Scientist: The binder covers a surface of strands and loops on an autotransporter outer membrane beta-barrel domain-containing protein from Campylobacter hyointestinalis.

The target sequence is: MQNKSFKVIGNVGGGIKRFSLFSLVLCSALYSAEFTYNGTNGNGYLKQQQSGFDFILSDNITNGNKLTFNYNPNDSGVINPKQAFVVDVKTDKDVHNNTFTIINGKVAEYVYTASSERGKAYNNKLIINGGKLYDAMAGFSNYSDAHDNYVLVTGGIIEDTVFGANISGVD

The starting design, an 80-residue minibinder, is: MEEYLKMLEEMLDEFEKLAKEKGFDEALAAKKGLSINIRVKVKGVVKISADISRSGKRIIISIEDLDTGDEVIAELDMSE

In silico complex, binder last:
Amino acid sequence: MQNKSFKVIGNVGGGIKRFSLFSLVLCSALYSAEFTYNGTNGNGYLKQQQSGFDFILSDNITNGNKLTFNYNPNDSGVINPKQAFVVDVKTDKDVHNNTFTIINGKVAEYVYTASSERGKAYNNKLIINGGKLYDAMAGFSNYSDAHDNYVLVTGGIIEDTVFGANISGVD
Amino acid sequence: MEEYLKMLEEMLDEFEKLAKEKGFDEALAAKKGLSINIRVKVKGVVKISADISRSGKRIIISIEDLDTGDEVIAELDMSE
Repeated sequence: MQNKSFKVIGNVGGGIKRFSLFSLVLCSALYSAEFTYNGTNGNGYLKQQQSGFDFILSDNITNGNKLTFNYNPNDSGVINPKQAFVVDVKTDKDVHNNTFTIINGKVAEYVYTASSERGKAYNNKLIINGGKLYDAMAGFSNYSDAHDNYVLVTGGIIEDTVFGANISGVD
Repeated sequence: MEEYLKMLEEMLDEFEKLAKEKGFDEALAAKKGLSINIRVKVKGVVKISADISRSGKRIIISIEDLDTGDEVIAELDMSE
């Protein structure tokens, strides 16, 4: 068997890859969540862990969720999560079409838009306009595929790593 | 943009070496996926995309500067 590896070289100026297409996205019959975290009122989405808090907007609704962080992380009384997810499911459900926007805030370890244990992660977006982050990714699947996820960075500080997507497990 | 391309090439070369030694799935587990280390105080608008197919043994990573339209793309295809 011949394995091939190559890297596509060069800058693609002028971007001819754009097109505009409206398509009907088949959404779940369940209700998606939309929430803006102001740094103090987590609305029950802050989950206390052994160390710190995880912010998890949804652990069951897999698509259409939108989370915004918009707060000054240095203000008195704010809670800066250790990790933050728009979607975190521990099942085989796909997670897709979720958006995390960070205007300002701080997350100490990992930022995910969407994470699934055994399902695919696709069409998830992480938009970083500001804030202080450590590791950040738009789509994660522990044991399946991740595709068509992206991170848009317009500002902020990212201290370690940015991924469009990641996968990590072995079945 | 050349800095980003060099980072992508080095990362995929390291992953490919490991995947040839241990197999694609074991390389993913050993690396806890793939990381692009971007230690930037961000200037401009940058889009970072990744497609990772375990079944297809294929990884595509792109970084695009949306102000200029310049884009770098790196792909590893270990299918077959």

Colleague: Every structure and outcome here is computed rather than measured, with each design judged at its predicted interface.

Scientist: What does V45→A do in a binder loop?

Colleague: It is predicted to be harmless. Alanine rests against target T154 just as valine does, so the extra methyl groups seem dispensable. With no gain, the starting design stays the running best.

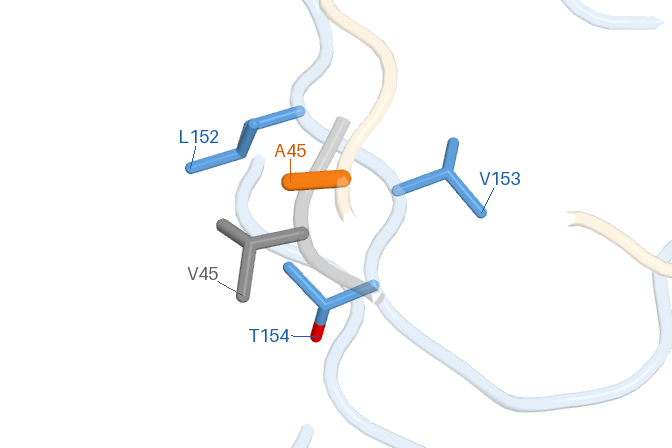
Binder V45→A beside target L152, V153 and T154, with the old side chain gray, the new one orange and target residues blue. Dashes in these pictures mark polar contacts in a single prediction; the description keeps to bonds found in a majority of the models.

Scientist: And the loop substitutions N37→R and V40→P?

Colleague: Predicted affinity rises, making this the running best. Binder N37 only grazes target D160 and T161, whereas the longer, positive arginine forms a salt bridge with D160. Neither residue at binder position 40 makes steady contact. The bridge is a plausible cause, though the substitutions come together.

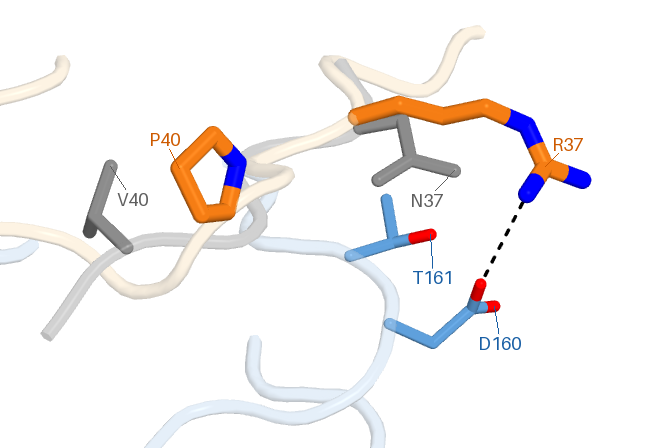
Binder N37→R and V40→P with target D160 and T161.

Scientist: How about K32→H with R54→Y, also in loops?

Colleague: That candidate ranks far lower and is dropped. Binder R54 lies against target Y143 and hydrogen-bonds to the backbone of N142, Y143 and G169. Tyrosine adds packing against target S144 and I167 but loses the bond to Y143, while binder H32 gains a backbone bond to target N166. Arginine's multiple donors may suit these loops better, though either substitution could be responsible.

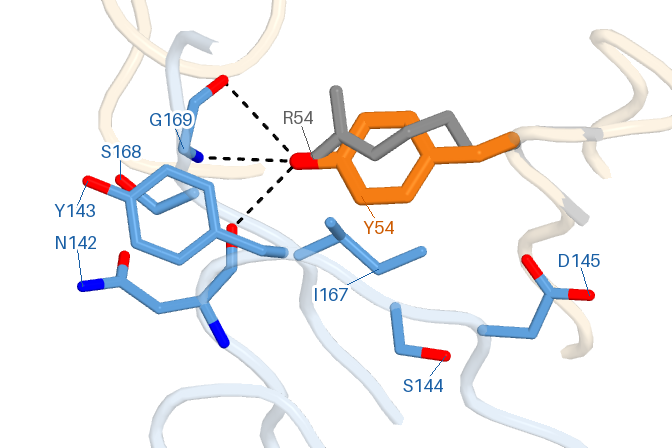
Binder R54→Y among target N142, Y143, S144, I167 and G169.

Scientist: What about E71→P in the third strand, with M78→F in a loop?

Colleague: The pair is predicted to be very harmful and is discarded. Neither position holds the target steadily before or after, and binder S53 even gains a hydrogen bond to target D145, so the contacts don't explain it. Proline lacks an amide hydrogen and may disrupt the binder's strand.

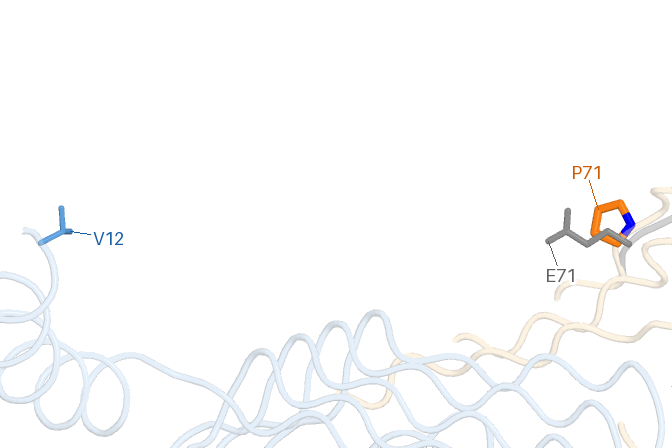
Binder E71→P with target V12.

Scientist: Suppose R54→M comes with E64→R in the second strand?

Colleague: Predicted affinity falls steeply, and neither is kept. The binder can no longer be placed reliably. Binder E64 has no steady contact to lose, while methionine cannot supply R54's side-chain hydrogen bonds. That again suggests arginine matters at position 54, without isolating it.

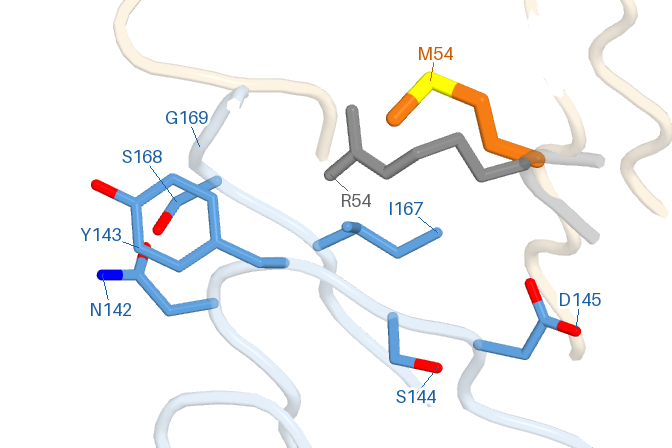
Binder R54→M with target N142, Y143, D145 and G169.

Scientist: What follows from L34→F and D67→E, both in loops?

Colleague: This candidate is inferior by the score, so the running best stands. Binder L34 makes a backbone hydrogen bond to target N166, but phenylalanine merely brushes F163 and N166. The ring may displace the loop, although the change at binder position 67, which has no steady contact either way, could contribute.

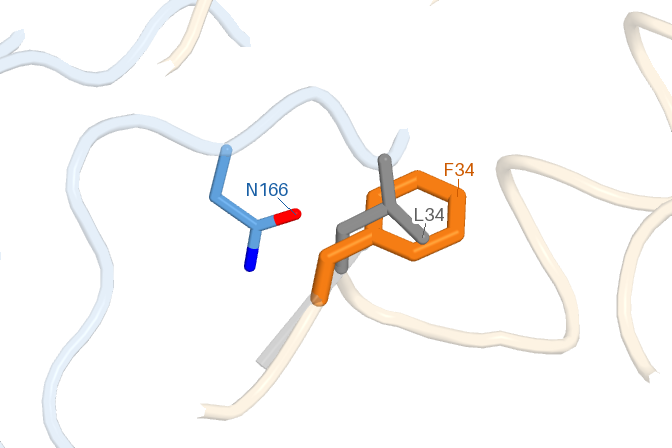
Binder L34→F near target N166.

Scientist: And I36→V alone, in that loop around position 34?

Colleague: Predicted affinity is about unchanged, and isoleucine stays. Both residues pair with target V162 backbone to backbone, a bond that doesn't require isoleucine's extra carbon.

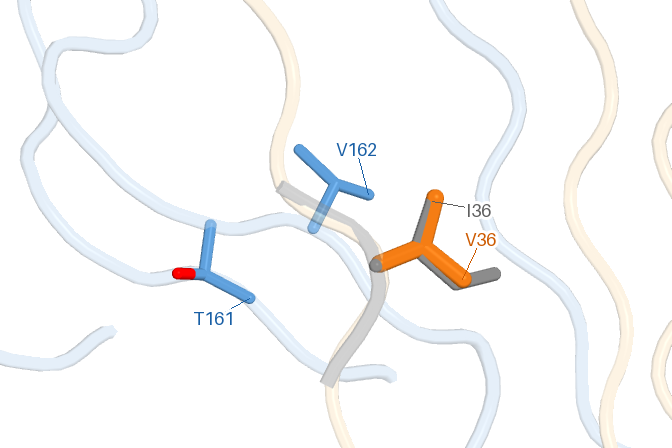
Binder I36→V beside target T161 and V162.

Scientist: What does R39→G do further along the loop?

Colleague: It is predicted to bind more tightly and becomes the running best. Arginine only skims target E159, and glycine skims I158. The gains lie elsewhere: binder I38 settles against target V153 and I158, and binder E26 against target V170. Glycine's backbone freedom may let its neighbor reach that hydrophobic patch.

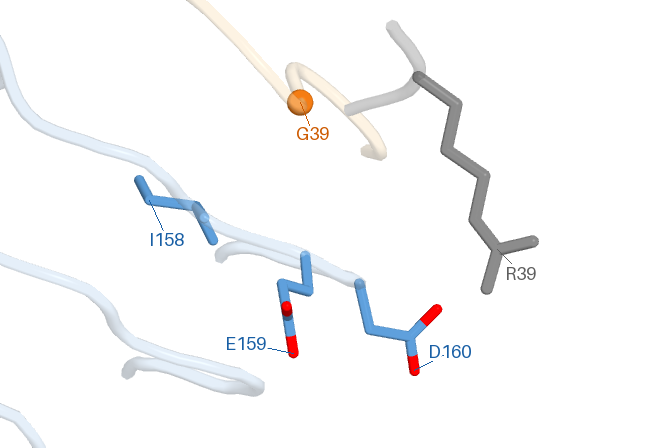
Binder R39→G with target I158, E159 and D160.

Scientist: How do K47→I and A50→N fare in the first strand?

Colleague: They rank lower and are set aside. Binder K47 lies against target Y150, which isoleucine hardly reaches, though binder S49 picks up that contact. Asparagine keeps alanine's packing against target G164 and A165 and adds a hydrogen bond to the A165 backbone. However, the recent gains at binder E26 and I38 vanish, perhaps outweighing that bond.

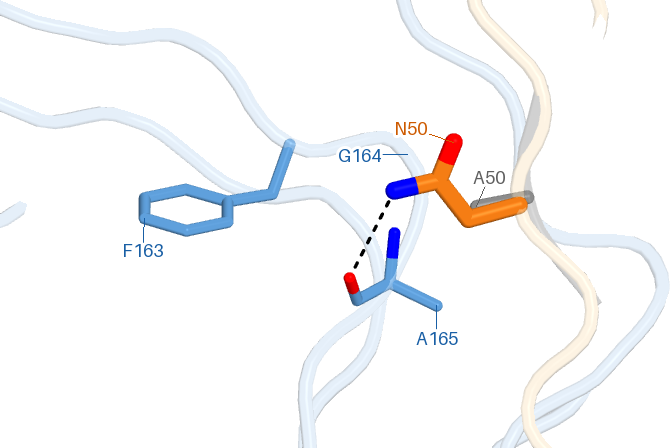
Binder A50→N beside target F163, G164 and A165.

Scientist: What about L28→E in the second helix?

Colleague: It ranks far lower, so leucine stays. Binder L28 has only a glancing contact with target I167, yet with glutamate no dependable binding arrangement emerges. Leucine may support the binder's own hydrophobic core, where a charge would be costly.

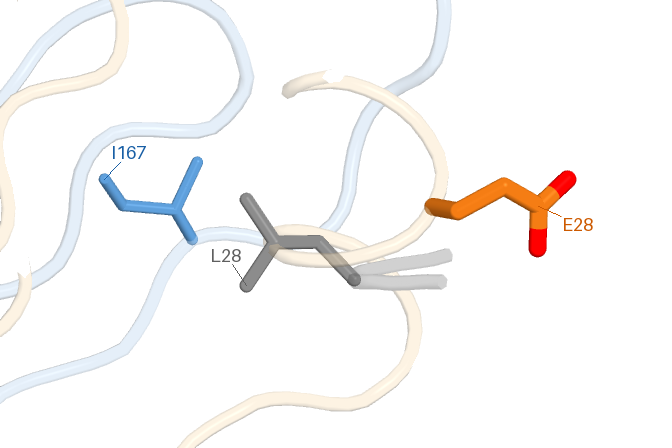
Binder L28→E near target I167, with the variant laid onto the earlier design's pose.

Scientist: And V46→L in the first strand, with I73→E in the third?

Colleague: The pair is predicted to be helpful and joins the running best. Position 46 keeps its backbone pairing with target V153, and position 73 has no steady contact either way. Binder M11, L34 and I36 now meet target F163 in place of binder S35, while binder I38 loses its hold on target V153 and I158. Nonpolar cover for the aromatic ring may explain the gain, but neither substitution earns sole credit.

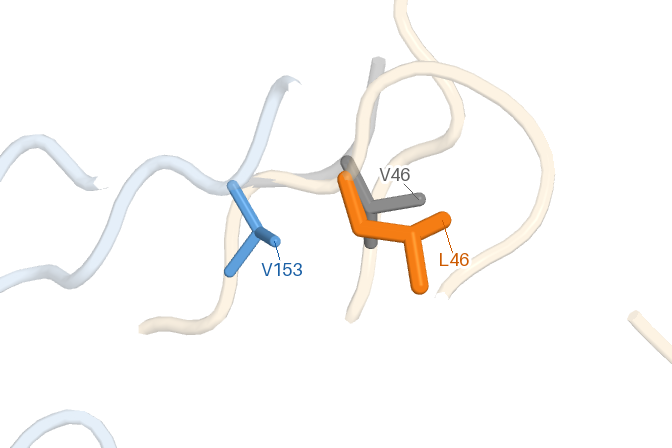
Binder V46→L beside target V153.

Scientist: What happens with V42→T in the loop and K47→P in the first strand?

Colleague: Predicted affinity falls sharply, and both are rejected. In the running best, binder V42 touches target V153 and binder K47 touches target Y150, but this candidate has no trustworthy placement. Threonine adds polarity at a nonpolar contact, and proline may distort the pairing strand.

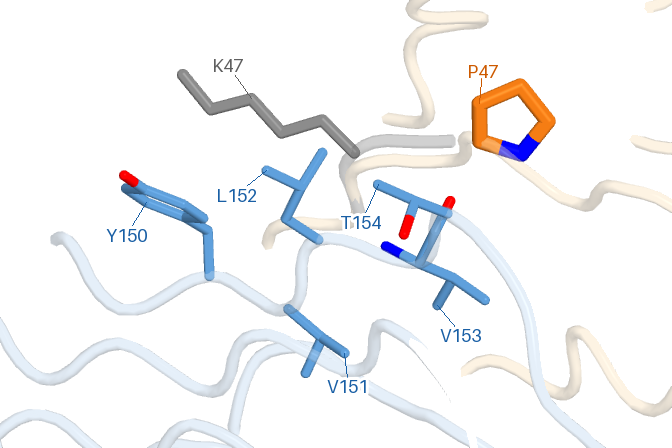
Binder K47→P along target Y150 through T154, with the variant overlaid on the earlier design's pose.

Scientist: What if I36→V returns with its loop neighbor S35→G?

Colleague: That candidate is superior by the score and becomes the running best. Serine's packing against target T161 gives way to faint contacts, and valine keeps the backbone bond to target V162. Binder I38 regains target V153, and binder I52 adds target A165. Lost are the packing around target F163 and binder L34's bond to target N166. Since I36→V alone is neutral in an earlier background, glycine's flexibility may be what helps, alone or with valine.

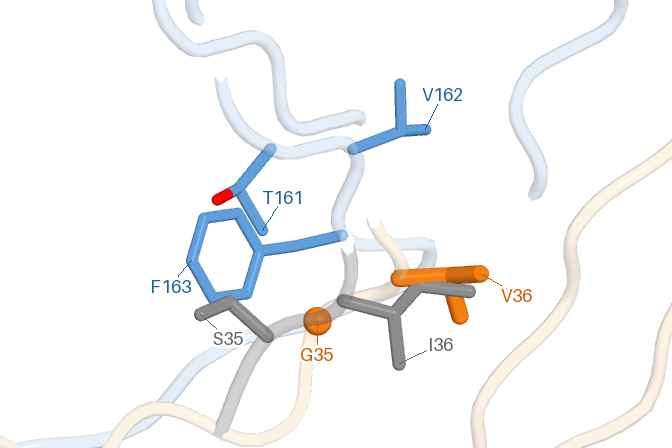
Binder S35→G and I36→V with target T161, V162 and F163.

Scientist: How about L46→V and K47→M in the first strand?

Colleague: This candidate is predicted to bind more weakly and isn't kept. The backbone bond to target V153 and the packing against Y150 both survive, but the nearby loop rearranges. Binder P40 trades a backbone bond with target I158 for contacts with E159 and D160, binder G39 pairs with target D160, and binder I38 leaves target V153. That shift may account for the loss.

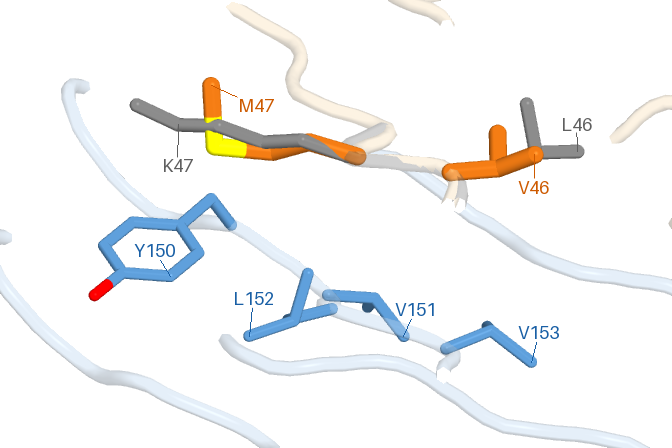
Binder L46→V and K47→M along target Y150 through V153.

Scientist: And restoring the original loop residues with R37→N and P40→V?

Colleague: Predicted affinity falls, so arginine and proline remain. Valine preserves proline's backbone bond to target I158, but asparagine gives up the salt bridge and packing with target D160. This supports a role for the charge pair, though the substitutions are never separated.

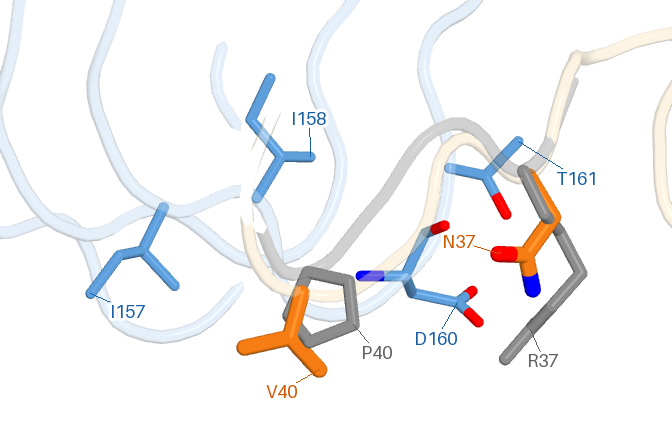
Binder R37→N and P40→V with target I157, I158, D160 and T161, with the old binder laid onto the new pose.

Scientist: Which design is best overall?

Colleague: The one carrying S35→G, I36→V, N37→R, R39→G, V40→P, V46→L and I73→E. It ranks far higher than the start, and its interface is predicted with confidence.

Its sequence is: MEEYLKMLEEMLDEFEKLAKEKGFDEALAAKKGLGVRIGPKVKGVLKISADISRSGKRIIISIEDLDTGDEVEAELDMSE

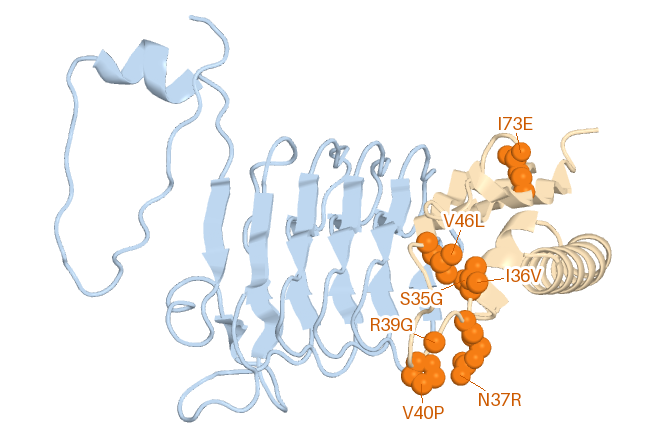
The whole final complex, with the target pale blue, the binder pale orange and side chains that differ from the start as orange spheres.

Scientist: So what does this target want from a binder?

Colleague: The predictions favor backbone pairing supported by nonpolar packing. Binder L46, I48, A50 and I52 pair with target V153, V151, N149 and A146, while binder V36 and P40 pair with target V162 and I158. Hydrophobic side chains at binder positions 38, 42 and 48 cover target V153 and V162.

They also favor arginine at binder position 37, opposite target D160, and at 54, where it can donate hydrogen bonds to the target's loop backbone. Lysine at 47, a small residue at 50 and glycine at 39 and probably 35 complete the preferred binder, though most of these preferences rest on paired substitutions.

The predictions argue against proline within the binder's strands, a negative charge in place of L28 and possibly an aromatic ring at 34. They also discourage adding a hydrogen bond at the expense of packing elsewhere.